The starting design is a nanobody set against a PaaI family thioesterase from an uncultured Oscillibacter species.

Target sequence: MILRTQEDFRSYEERNGFLSNNHIHIDSVLPERSAVSVRIVPESRNAAGFVHGGLLMLLADVAASQTAMADGRQYVTQNTFVSFLSSVREGTLTAEGETVRRGKKTVLIRVRVCGETQKLLADASVTMMCTG

Starting nanobody: QVQLQESGGGLVQAGGSLRLSCTVSGRIFSSFAVGWFRQAAGKGREFVAAMMWDDGKTYHTDSVKGRFTISKDSAKNTMYLQMNSLKPEDTAVYYCAHVSNRALLDGRWDRANWGQGTQVTVSS

Residues are numbered sequentially along each chain, not by an antibody scheme. All structures and binding changes described here are computed, not measured.

The nanobody lies across several strands of the target and their adjoining loops. In its CDR1, Arg27 and Phe29 make backbone hydrogen bonds to target Gln118, while Ser30 and Ser31 bond to target Glu96. From CDR2, Asp54 pairs with target Arg33. In CDR3, His98 meets target Thr117 and Gln118, and Arg102, Arg108 and Arg111 reach toward the target's Asp27, Thr92 and Glu90 respectively. Each variant is compared with the best design so far, called the working design.

For F29D in CDR1, the model predicts greatly impaired binding. The binder's Phe29 packs against target Cys114 and Gln118, and with aspartate there the nanobody cannot be placed reliably. A short, charged side chain is probably a poor substitute for a ring that covers this surface.

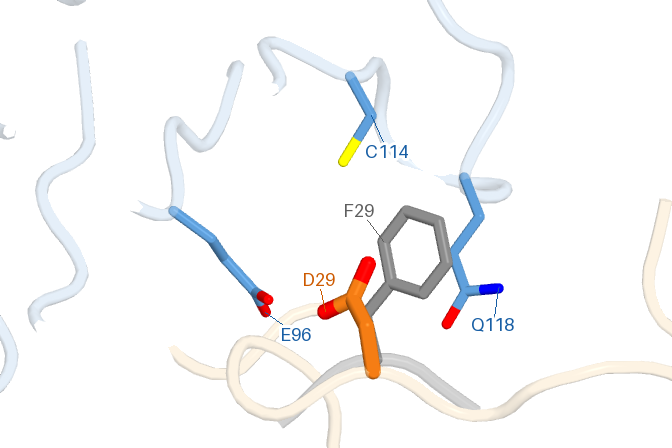
F29D overlaid on the earlier pose near target Glu96, Cys114 and Gln118, with the old side chain gray, the new one orange and target residues blue. Dashes in these pictures mark polar contacts in a single prediction; a bond that most other predictions lack is treated as absent in the text.

If R102H is applied to CDR3, binding is expected to fall steeply. The binder's Arg102 lies along target His25, Ser37 and Thr92 and forms a salt bridge with Asp27. Histidine is shorter and mostly uncharged, so it plausibly supplies neither the reach nor the ion pair. The variant has no dependable binding position.

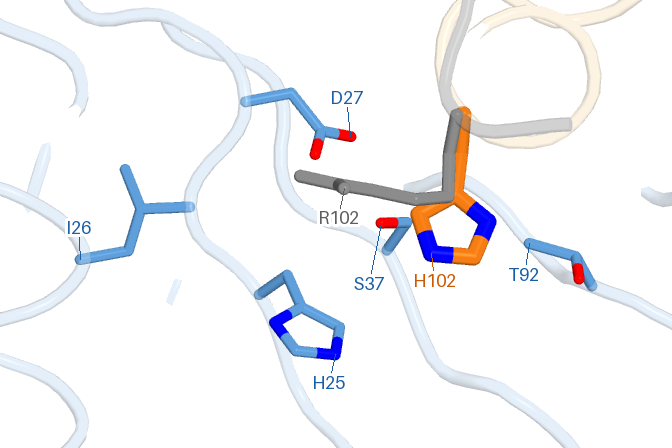
R102H overlaid on the earlier pose near target His25, Asp27 and Ser37.

It would seem that D110N, also in CDR3, leaves predicted affinity far lower. The binder's Asp110 has no lasting contact with the target, yet the variant's placement becomes uncertain. The contacts do not explain this, though the charge might help hold the loop in shape.

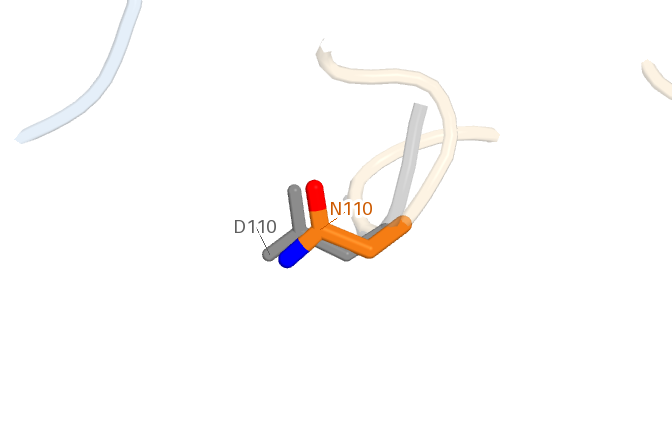
D110N overlaid on the earlier pose, with no target residue near enough to draw.

The model's prediction for S30Y in CDR1 is improved binding. The binder's Ser30 touches target Arg33 and bonds to Glu96 through both side chain and backbone. Tyrosine gives up the side-chain bond, keeps the backbone one and packs against both residues. A broad, neutral ring may suit their long, oppositely charged side chains. This variant becomes the working design.

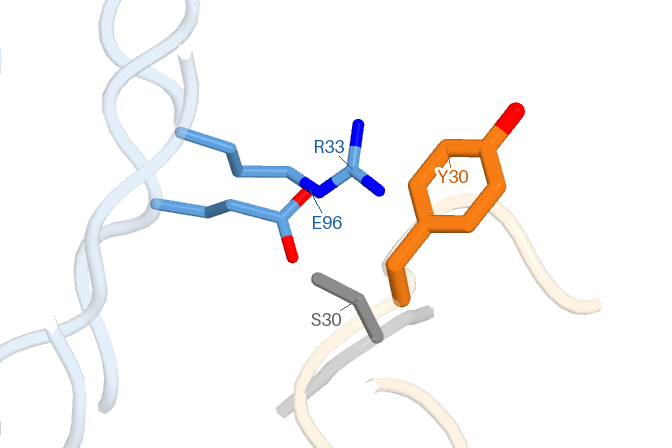
S30Y beside target Arg33 and Glu96.

With R111Y in CDR3, modelled binding goes down sharply. The binder's Arg111 rests against target Glu90 and Glu116 and forms salt bridges with both. Tyrosine offers bulk without positive charge, and no convincing pose emerges, suggesting that these acidic loops need a charged partner.

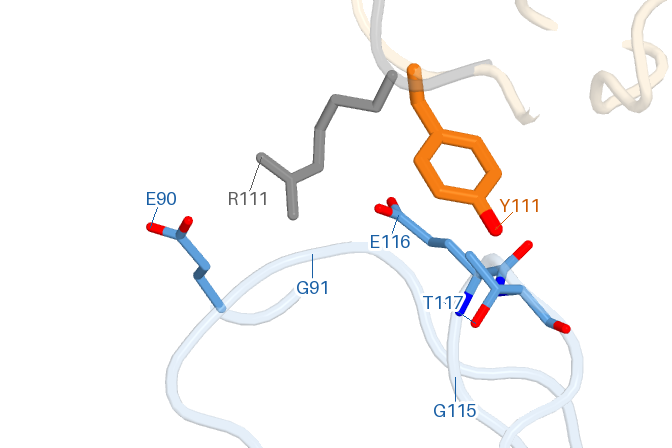
R111Y overlaid on the earlier pose near target Glu90 and Glu116.

F32L in CDR1 appears to leave computed affinity much lower. The binder's Phe32, which initially packed on target Cys114, Glu116 and Gln118, only grazes Gln118 in the working design. Even so, the leucine variant cannot be positioned with confidence. So light a contact hardly explains the loss; the ring may support the nanobody's own loops.

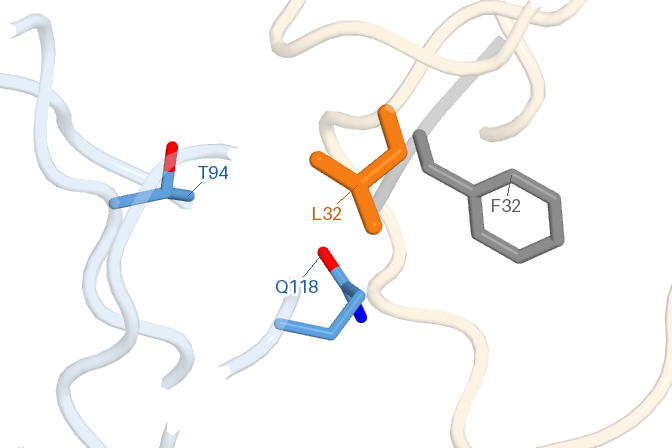
F32L near target Thr94 and Gln118.

For S31T in CDR1, the predicted result is severely impaired binding. Like the binder's Ser31, threonine bonds to target Glu96 through side chain and backbone, and it adds packing on Thr94 and Glu96. Nothing in these contacts accounts for the drop, although the extra methyl group could strain a close fit.

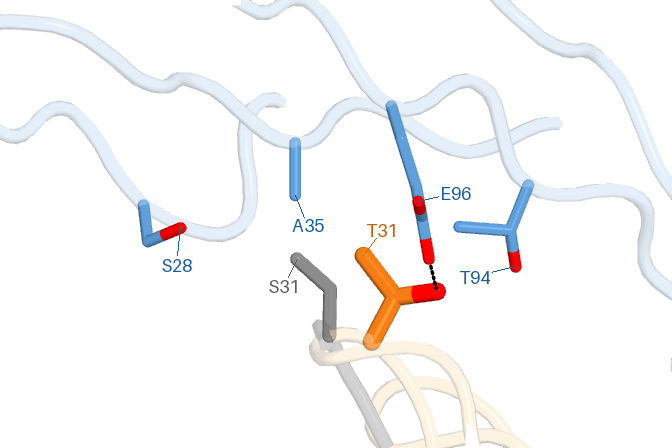
S31T beside target Thr94 and Glu96.

Applying Y30I is predicted to send binding far down. Isoleucine in this CDR1 position touches target Ser34 and Ala35 as well as Arg33 and Glu96, but loses tyrosine's backbone bond to Glu96. The binder's Ser31 also loses its bonds to Glu96, and its Arg27 and Arg102 come near target arginines. The branched side chain seems to gain packing at the cost of the surrounding polar fit.

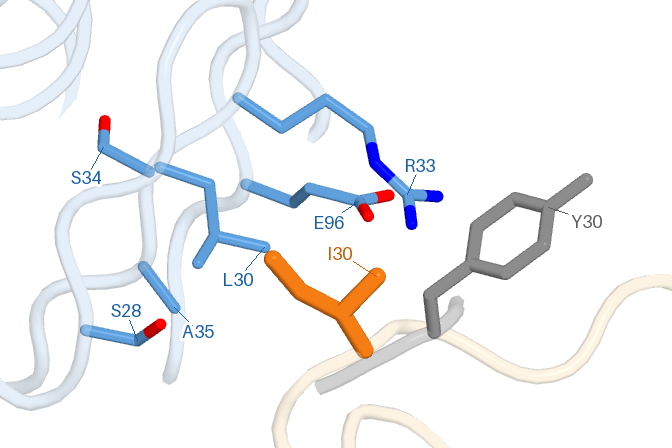
Y30I among target Arg33, Ser34, Ala35 and Glu96.

S100E in CDR3 would seem to leave modelled affinity greatly reduced. The binder's Ser100 just brushes target Thr92 and Thr94, and the glutamate variant finds no reliable pose. A longer, negative side chain may be hard to accommodate on a surface that already carries several glutamates.

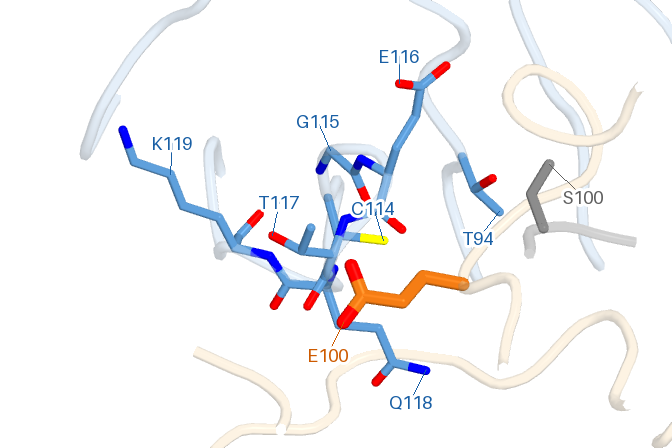
S100E overlaid on the earlier pose near target Thr94, Glu116 and Gln118.

The model reports heavily impaired binding for Y30L in CDR1. Leucine keeps tyrosine's backbone bond to target Glu96 and extends the packing to target Leu30, Ser34 and Ala35. The binder's Arg27 gains salt bridges to Glu96 and Glu98, though it also nears Arg33. As with isoleucine, binder Ser31 lets go of Glu96 and binder Arg102 leaves Ser37, so the new contacts apparently cannot make up for those displaced.

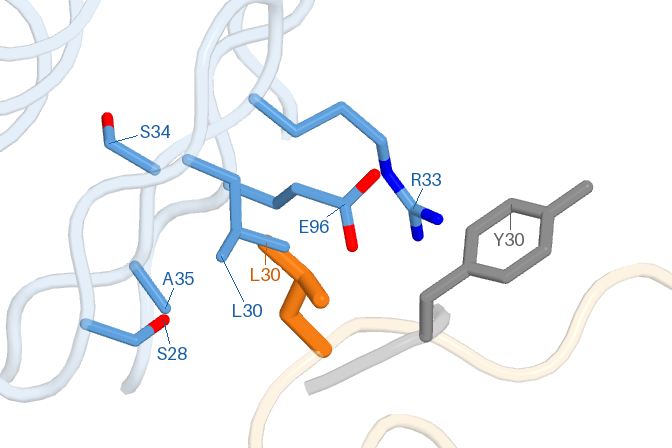
Y30L among target Leu30, Arg33, Ala35 and Glu96.

If R108S is made in CDR3, binding is predicted to stay about flat. The binder's Arg108 hydrogen bonds to target Thr92, whereas serine makes no consistent contact. Elsewhere, binder Phe32 gains packing on Thr94 and Tyr30 loses its packing on Glu96. The bond to Thr92 seems to contribute little, and the working design keeps its arginine.

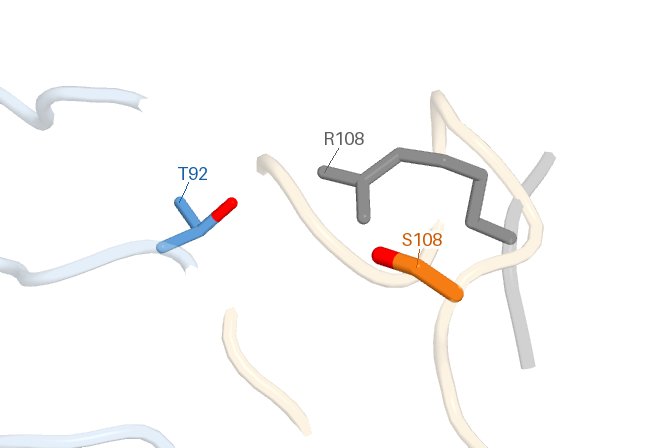
R108S near target Thr92.

It appears that N113R in CDR3 leaves expected affinity far lower. The binder's Asn113 only skims target Thr117, and with arginine the model cannot settle on a placement. The contacts give no clear cause, but a long, charged side chain may not fit here.

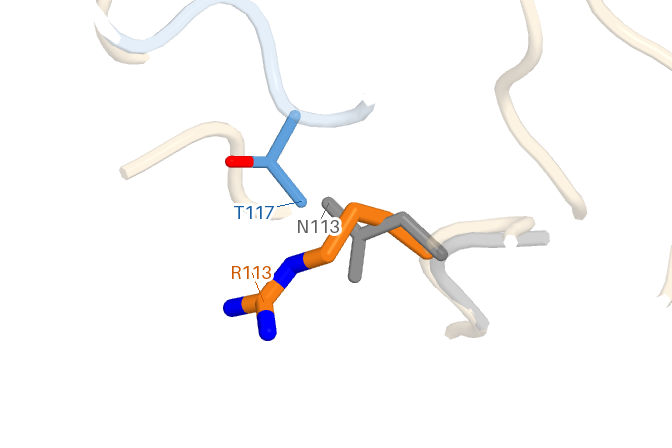
N113R overlaid on the earlier pose near target Thr117.

For N101Y in CDR3, the model predicts greatly improved binding. The binder's Asn101 has no stable contact, while tyrosine reaches the target and packs on Asp27, the partner of neighboring Arg102. Binder His98 also gains packing on Thr117, although Arg111 loses its salt bridge to Glu116. The ring probably extends the interface and may steady the loop. The working design now carries both S30Y and N101Y.

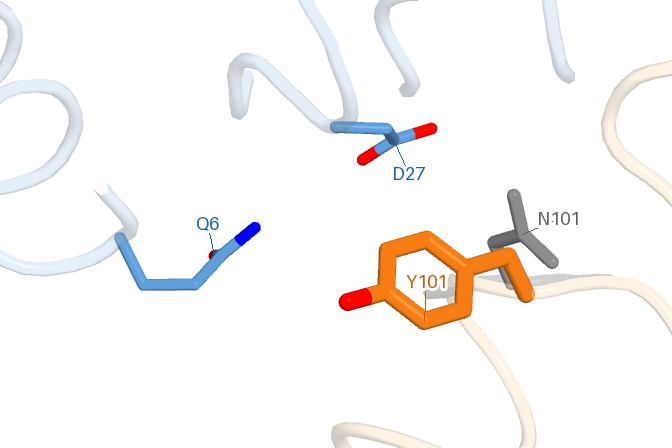
N101Y beside target Gln6 and Asp27.

Should Y30R be applied to CDR1, computed binding drops steeply. In the current working design, Tyr30 also hydrogen bonds to the backbone of target Ser34 and Gly97. Arginine loses these bonds and, despite a new salt bridge to Glu98, puts positive charge beside target Arg33. The binder's Arg27 also loses its backbone bond to Gln118, and His98 its packing on Thr117. Repulsion and lost bonds likely outweigh the ion pair.

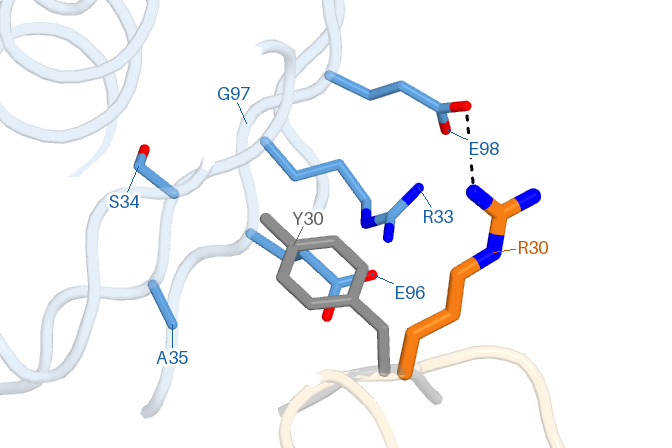
Y30R near target Arg33, Ser34, Gly97 and Glu98.

Y30K seems to leave predicted affinity much lower. Lysine keeps the backbone bond to target Glu96, but brings like charge to Arg33 and lacks tyrosine's bonds to Ser34 and Gly97. The binder's Arg27 and Phe29 both lose their backbone bonds to Gln118. Taken together, the variants at this CDR1 position suggest that a neutral ring with a hydroxyl fits better than a small, aliphatic or positive side chain.

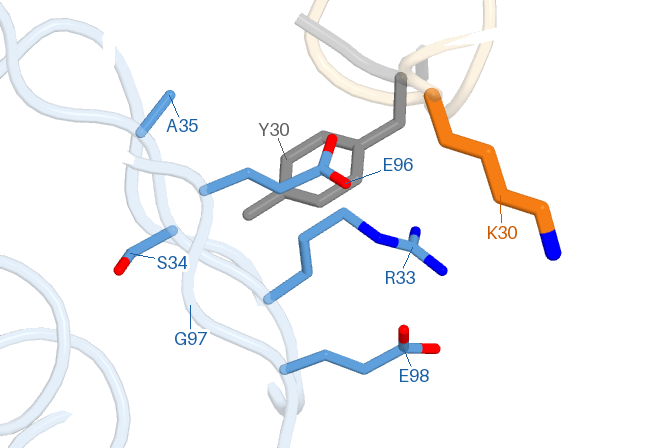
Y30K near target Arg33, Ser34, Glu96 and Gly97.

The best design overall combines S30Y and N101Y. It is predicted to bind far better than the starting nanobody, and its interface is modelled with confidence.

Final sequence: QVQLQESGGGLVQAGGSLRLSCTVSGRIFYSFAVGWFRQAAGKGREFVAAMMWDDGKTYHTDSVKGRFTISKDSAKNTMYLQMNSLKPEDTAVYYCAHVSYRALLDGRWDRANWGQGTQVTVSS

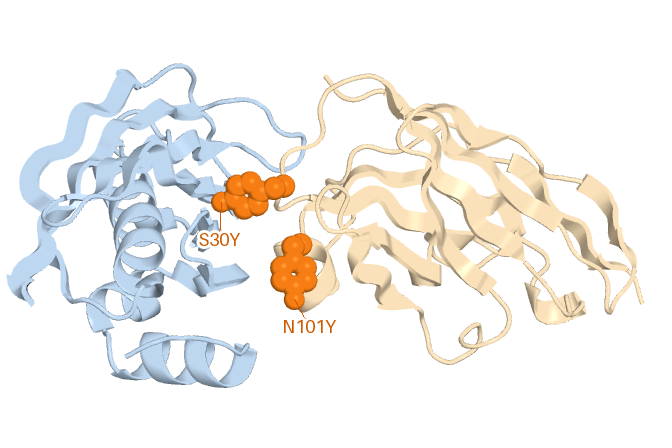
The final complex, with the target pale blue, the binder pale orange and the changed side chains as orange spheres.

On this target, the predictions favor aromatic side chains in CDR1: Phe29 over target Cys114 and Gln118, Phe32 close by, and Tyr30 against target Arg33 and Glu96. They also favor a small Ser31 bonded to Glu96 and intact backbone bonds from the loop to Gln118. In CDR3, they favor Tyr101 and Arg102 together at target Asp27, and Arg111 at the acidic Glu90 and Glu116. Binder Arg108 tolerates serine, while Asp54 and His98 contact the target but are untested.

The predictions argue against positive or branched aliphatic side chains at binder position 30, acids at 29 or 100, and replacing the arginines that pair with target acids. They also advise care with Ser31, Phe32, Asp110 and Asn113, where replacements cost far more than the contacts would suggest. Extra packing is favored chiefly where the neighboring hydrogen bonds survive.